# A nanobody against a Spirosoma four-helix bundle

The target is a four-helix bundle protein from Spirosoma, possibly one domain of a longer chain.

Target sequence: MEAHNFRELNVWQLARGLVKDIYGLTARFSASERFGLTSQLRRATVSVPSNIAEGSGRSDKDFVRFLAISLSSAYEVETQLILACDLQFVHQAEVEKLIANVQEIQRMIYGLQRKLTRGFLHSLWLPLPILSRTFGRYGIFLLTSFFFPPN

Its site is a short loop, the helix that follows, and an arginine from another helix. The binder is a nanobody, numbered sequentially along its chain.

Starting nanobody: QVQLQESGGGLVQAGGSLRLSCATSTHSFSIDLRAWFRQAPGKEREFVAVLSWSSGSADYANSVKNRFTISRDNAKNTVYLQMNSLKPEDTAVYYCAANPRYRGGEWTDDADNWGQGTQVTVSS

This is the structural model for those sequences.
């Protein structure tokens, strides 16, 4: 087992940028919301790159587990951005790009999990269609890019 | 700091059209939202339209929906407000703004930067 250099991971770099963007967005929230959704959104967003980094120092099996925590946090970020719109703290126009970026990060985390699991599962003889359905529709596009090498 | 310069105002008869322009300095890349506000004599400044530069999404005040269109020219760093079917109640000084705040379901005039304004007068 070999530790990964998390600073070289594209998904970690994108998650790092997302933290900056979310702090910029939430700094424009009203002061009355500072301890509510602002705090939760910032916490969930920081968790995304943090769990990638922590998992990268562990075995590939443990890394997959930490990537699952990171992915859950990325879904939490997306949900909280939608809630911010629902509560009229932000307008849809302010968050459309951020939501797209969060979804890209989700796809990249899922693709990385599949890459680590596919290497593991080749020795276990599991069918690919079953695995592809476990991680939802967004992961399918990343999987075709990462797990079907060109001839 | 970002500087905003409006142009295109003038006198027009009711039912007519005008296009306002707002040129933005290219030295700040943090300005995503570009907006138009207006202030009629004796009234508070009110929201007209906003455009997200990054997504292209727009929002409009109910009073101008289907008559006004906000658009952009990326090459010129310029935002336009096309105003059609103008009414006397559209008479106001029109201001360009950067990064207005959205609070309680409304675009407020709490914005990062403002232009000098351009007068639009619609005669009956």
């Amino acid at each position: 087992m070999e530790a990964h250099n998390f600073r070289e991971l594209n998904v970690w770099q994108l998650a790092r940028g997302l933290v900056k963007d979310i702090y910029g967005l939430t700094a424009r929230f009203s002061a009355s919301e500072r301890f509510g959704l602002t705090s939760q959104l910032r916490r969930a967003t920081v968790s995304v790159p943090s769990n990638i980094a922590e998992g990268s120092g562990r075995s590939d099996k443990d890394f997959v587990r930490f990537l699952a925590i990171s992915l859950s946090s990325a879904y939490e970020v997306e949900t909280q951005l939608i809630l911010a719109c629902d509560l009229q703290f932000v307008h849809q126009a302010e968050v459309e790009k951020l939501i797209a970026n969060v979804q890209e990060i989700q796809r990249m985390i899922y693709g990385l999990q599949r890459k680590l699991t596919r290497g593991f599962l080749h020795s276990l003889w599991l069918p690919l269609p079953i695995l592809s359905r476990t991680f939802g529709r967004y992961g399918i596009f990343l999987l075709t890019s990462f797990f079907f090498p060109p001839n | 700091q970002v500087q905003l310069q409006e142009s295109g105002g003038g006198l027009v008869q009711a039912g007519g059209s005008l296009r306002l322009s707002c040129a933005t300095s290219t030295h700040s890349f943090s300005i995503d939202l570009r907006a138009w506000f207006r202030q009629a004599p004796g009234k508070e400044r009110e929201f007209v339209a906003v455009l997200s530069w990054s997504s292209g999404s727009a929002d409009y005040a109910n009073s101008v929906k289907n008559r006004f269109t906000i658009s952009r020219d990326n090459a010129k760093n310029t935002v336009y407000l096309q105003m059609n079917s103008l009414k006397p109640e559209d008479t106001a000084v029109y201001y360009c703004a950067a990064n207005p705040r959205y609070r309680g379901g409304e675009w407020t005039d709490d914005a990062d930067n403002w232009g000098q304004g351009t007068q639009v007068t619609v005669s009956s």

Nothing here is measured in a lab: every structure and outcome is computed. Each variant is compared with the baseline, the best design so far, which changes only when a variant improves on it.

## Around the target's His91 and Ala93

How does changing the nanobody's Trp107 to Tyr affect affinity? The prediction falls short of the baseline. In CDR3, Trp107 lies against the target's His91 and Glu94, while the tyrosine variant has no reliable placement. The larger ring system may be needed to cover both.

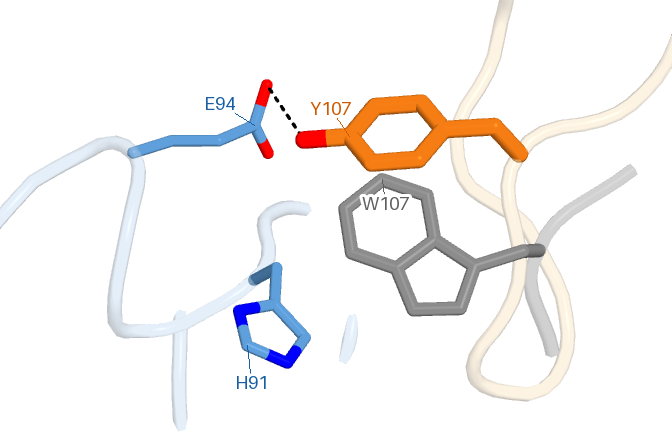
Trp107 to Tyr beside His91 and Glu94, with the old side chain gray, the new one orange and target residues blue. Here and below, any dashes link polar atoms that lie close in one sampled model; the text counts only contacts that most of the models share.

After Phe29 to Asn and Asp59 to Trp together, how well does the nanobody bind? Probably better than before, by prediction. In CDR1, Phe29 has no lasting contact, whereas Asn29 makes a backbone hydrogen bond to the target's Lys97. In CDR2, Asp59 touches and hydrogen-bonds to the target's His91; Trp59 gives up that bond but spreads across His91, Gln92 and Ala93. The nanobody's Leu33 and Trp107 also reach Ala93 as Ser57 leaves it, and Tyr102 gains a backbone hydrogen bond to Glu94. Neither substitution can take sole credit, and both enter the baseline.

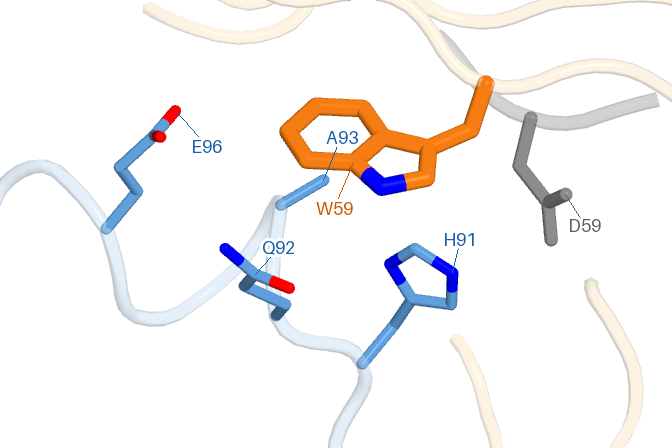
Asp59 to Trp, with the target's His91, Gln92, Ala93 and Glu96.

Is it true that Leu33 to Ala weakens binding? Yes, predicted binding is far poorer. This CDR1 leucine rests on the target's Ala93 and Glu94, and with alanine no convincing complex emerges. A lone methyl group probably leaves the space underfilled.

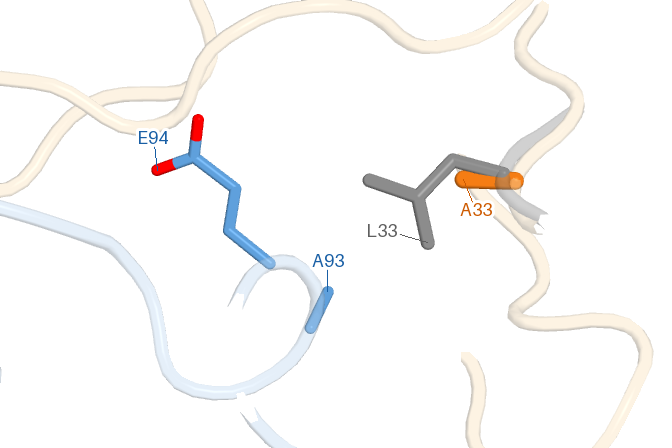
Leu33 to Ala, laid onto the earlier pose, with the target's Ala93 and Glu94.

How does Ile31 to Ser compare with the baseline? Predicted affinity matches it closely. Neither side chain at this CDR1 position keeps hold of the target, which may explain the indifference.

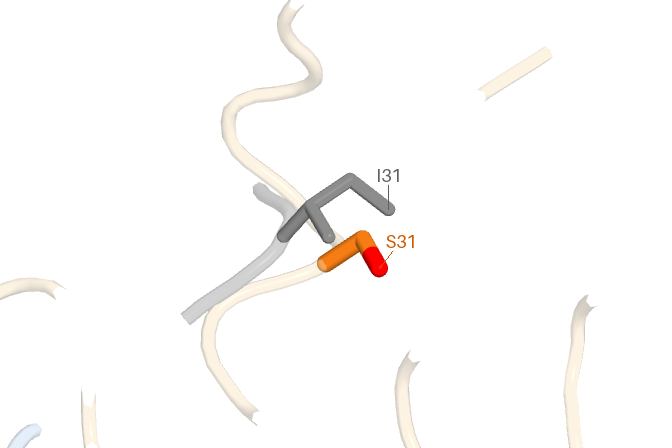
Ile31 to Ser, with no target residue close enough to draw.

What becomes of binding after Trp59 to Leu? It is expected to be much worse. The tryptophan covers the target's His91, Gln92 and Ala93, but the leucine variant finds no dependable pose. Hydrophobicity alone seems insufficient: leucine offers neither a flat ring nor the original aspartate's hydrogen bond.

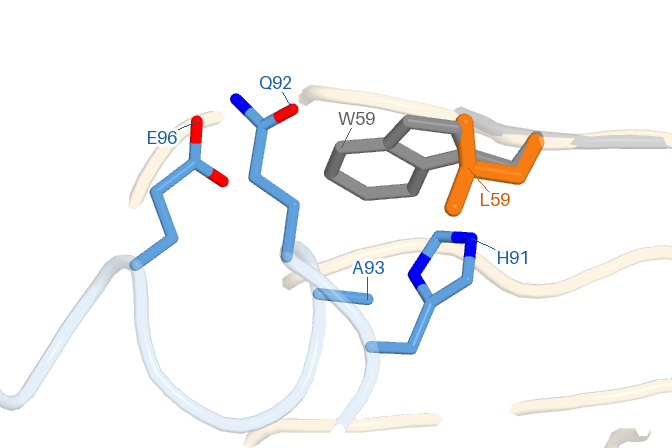
Trp59 to Leu, laid onto the earlier pose, with the target's His91, Gln92, Ala93 and Glu96.

## CDR3 and CDR2, from the target's Arg28 to Glu96

Does Arg101 to Gln make a poorer binder? No, modelled binding is comparable. This CDR3 arginine leans on the target's Arg28, bringing positive charges together. Glutamine keeps the contact without the charge, and the nanobody's Ser54 now meets Lys97. The repulsion apparently costs little.

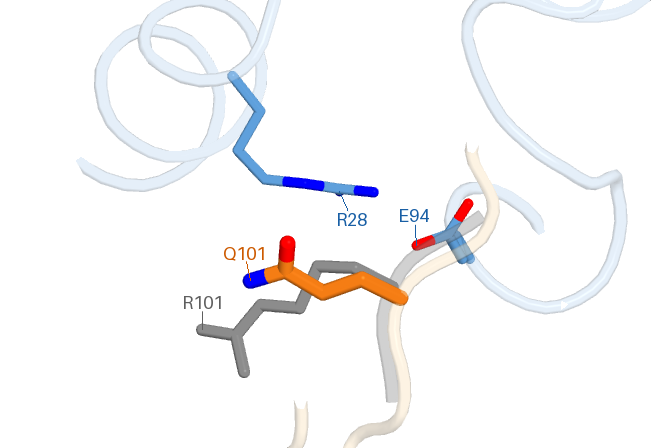
Arg101 to Gln, with the target's Arg28 and Glu94.

Where does Pro100 to Ile stand against the baseline? Its predicted affinity is lower. Both residues only graze the target's Glu94, so contacts do not explain the loss. Proline restricts the backbone and may help shape CDR3.

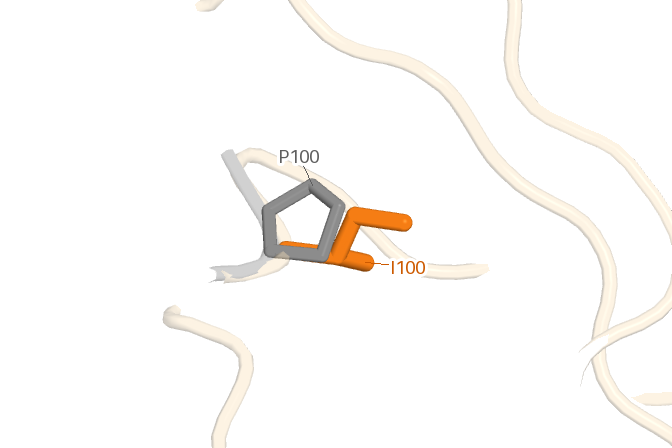
Pro100 to Ile, with no target residue close enough to draw.

How well does the nanobody bind after Ser55 to Phe? About as well as before, in the model. The CDR2 serine hydrogen-bonds to the target's Glu96, whereas phenylalanine lies along Glu96, Lys97 and Ala100. Added contact may offset the lost bond.

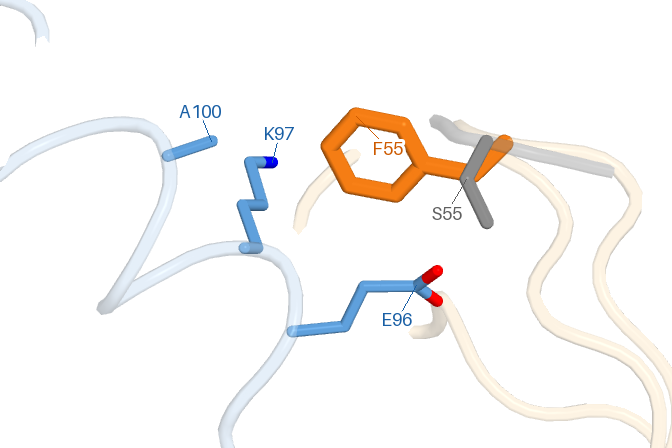
Ser55 to Phe, with the target's Glu96, Lys97 and Ala100.

Is binding weaker with Tyr102 to Phe? No, it is predicted to be similar. Both CDR3 rings sit against the target's Gln88, Val90 and His91, and both residues keep the backbone hydrogen bond to Glu94. The tyrosine hydroxyl appears dispensable.

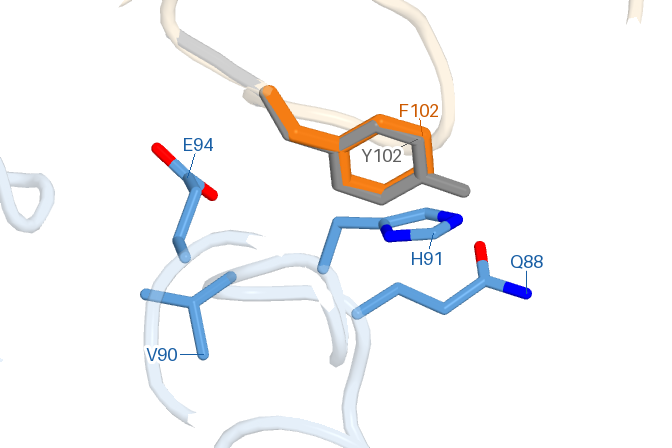
Tyr102 to Phe, with the target's Gln88, Val90, His91 and Glu94.

How does a variant with Asn29 to Phe and Arg103 to Ser compare? Its computed affinity stays near the baseline. Restoring Phe29 replaces the backbone hydrogen bond to the target's Lys97 with a faint touch. In CDR3, Arg103 has no persistent partner, and serine merely brushes the target's Glu33, Gln88 and Phe89. Asn29 may therefore be inessential, though the two substitutions could mask each other.

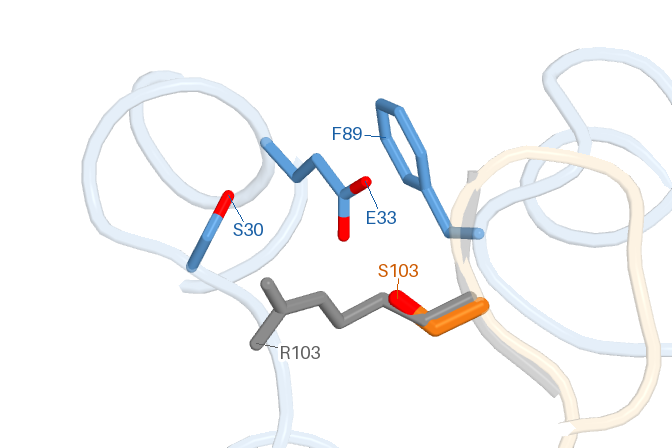
Arg103 to Ser, with the target's Ser30, Glu33 and Phe89.

After Pro100 to Glu, how does binding fare? Far less well, the prediction says. Proline's slight contact with the target's Glu94 gives way to a complex that cannot be placed with confidence. As with isoleucine, the backbone restraint is lost, and a negative charge near Glu94 may add to the damage.

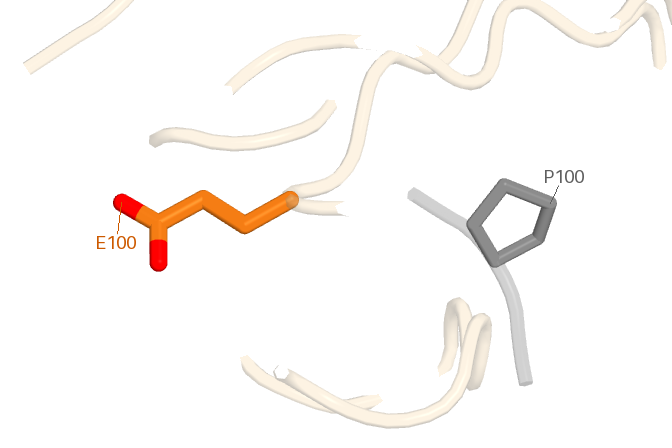
Pro100 to Glu, laid onto the earlier pose, with no target residue close enough to draw.

Does Ser55 to Gly loosen the interaction? No, predicted binding is comparable. Glycine loses serine's hydrogen bond and only skims the target's Glu96, but the nanobody's Ser52 bonds to Glu96 instead. Ser54 also meets Lys97, and Pro100 gains a backbone hydrogen bond to Arg28. Neighbors seem able to compensate.

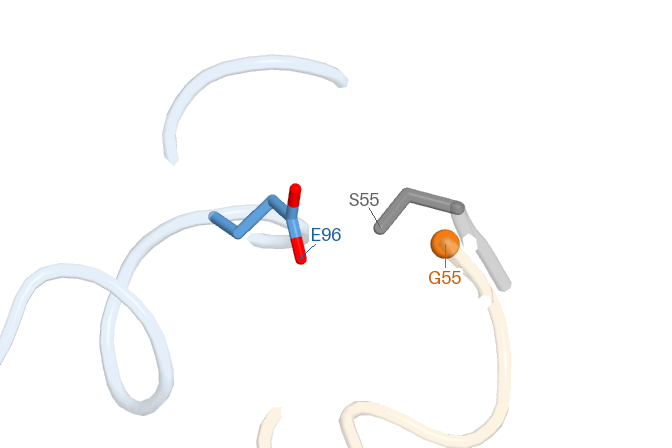
Ser55 to Gly, with the target's Glu96.

## The target's loop and the start of its helix

How does Trp59 to Tyr measure up? It closely matches the baseline in predicted affinity. Tyrosine retains contact with the target's His91 and Ala93, drops Gln92 and adds a hydrogen bond to Glu96. Set beside leucine, this suggests that a flat aromatic ring suits the surface.

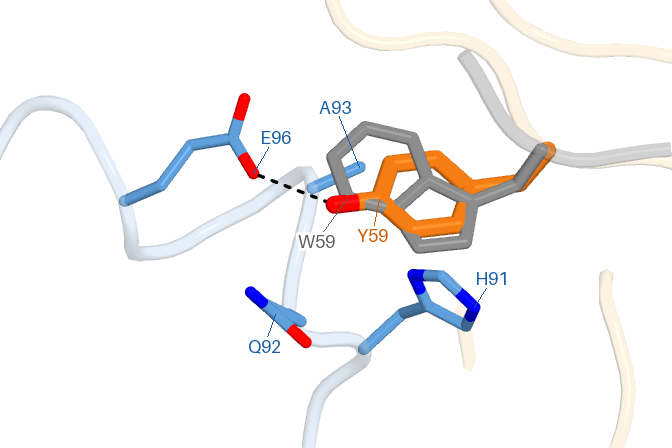
Trp59 to Tyr, with the target's His91, Gln92, Ala93 and Glu96.

With Tyr102 to Ser, how well does the nanobody bind? Better than before, by prediction. The ring's contacts with the target's Gln88, Val90 and His91 give way to hydrogen bonds. Serine bonds to the His91 backbone and to Glu94, keeps the backbone bond to Glu94, and adds one to Arg28. The nanobody's Gly105 pairs backbone to backbone with Gln88, and Ser52 meets Glu96. A small polar residue plausibly lets CDR3 settle closer, and Ser102 joins the baseline.

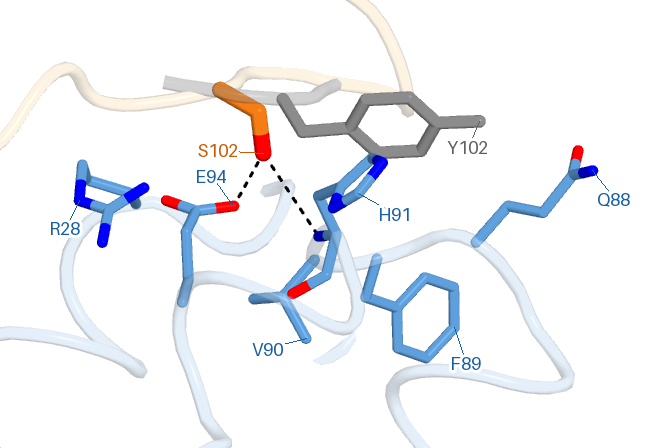
Tyr102 to Ser, with the target's Arg28, Gln88, Phe89, Val90, His91 and Glu94.

Is it true that Leu33 to Lys with Ser52 to Asp binds more poorly? Yes, the predicted loss is large. In the baseline, Leu33 touches the target's Ala93 and Glu94, and CDR2's Ser52 touches Glu96; the variant yields no trustworthy arrangement. Lysine may bury a charge against Ala93, and aspartate may repel Glu96, but their effects cannot be separated.

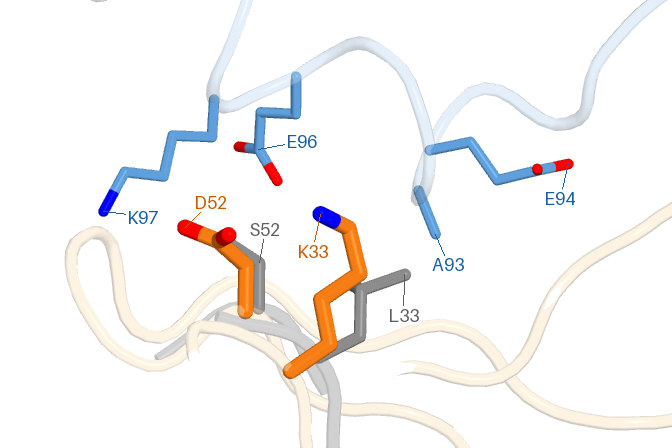
Leu33 to Lys and Ser52 to Asp, with the target's Ala93, Glu94, Glu96 and Lys97.

How does Ile31 to Ser compare now that the baseline carries Ser102? Predicted affinity is again about the same. Neither isoleucine nor serine engages the target consistently.

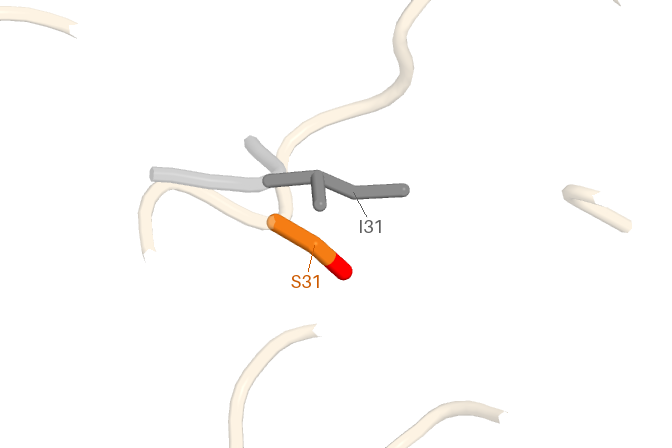
Ile31 to Ser, with no target residue near enough to show.

After Leu33 to Val, how well does the nanobody bind? The prediction is better than before. Valine keeps leucine's contact with the target's Ala93 but lets go of Glu94. The nanobody's Val50 reaches Ala93 as Trp107 withdraws from it, and Gly104 takes over Gly105's backbone bond with Gln88. Valine may fit more snugly than leucine while supplying bulk that alanine lacks. It is carried forward.

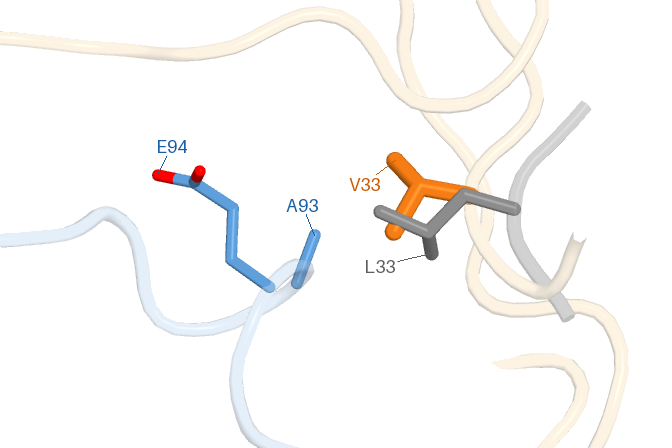
Leu33 to Val, with the target's Ala93 and Glu94.

## The whole interface

The best design carries Phe29 to Asn, Leu33 to Val, Asp59 to Trp and Tyr102 to Ser. It is predicted to bind far better than the starting nanobody, with moderate confidence in the modelled interface.

Final nanobody: QVQLQESGGGLVQAGGSLRLSCATSTHSNSIDVRAWFRQAPGKEREFVAVLSWSSGSAWYANSVKNRFTISRDNAKNTVYLQMNSLKPEDTAVYYCAANPRSRGGEWTDDADNWGQGTQVTVSS

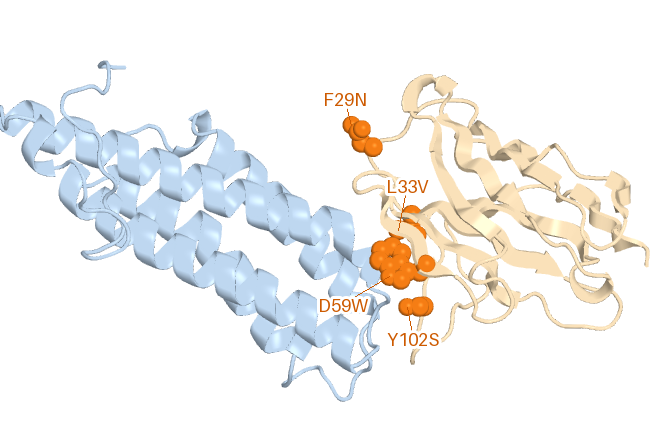
The final complex, with the target pale blue, the nanobody pale orange and side chains that differ from the start as orange spheres.

What does this target want from a binder? The predictions favor covering its His91, Ala93 and Glu94 with well-fitted side chains: Trp or Tyr at nanobody position 59, Trp at 107, and a medium-sized hydrophobic residue at 33, preferably Val. At 102 they favor Ser, which hydrogen-bonds to the target's Glu94 and the His91 backbone, and at 100 they favor keeping Pro. Nanobody positions 31, 55 and 101 tolerate the replacements tried.

The predictions argue against Ala at 33, Leu at 59, Tyr at 107, and Ile or especially Glu at 100. They also disfavor Lys33 combined with Asp52, which suggests caution about placing charges against the target's Ala93 and Glu96.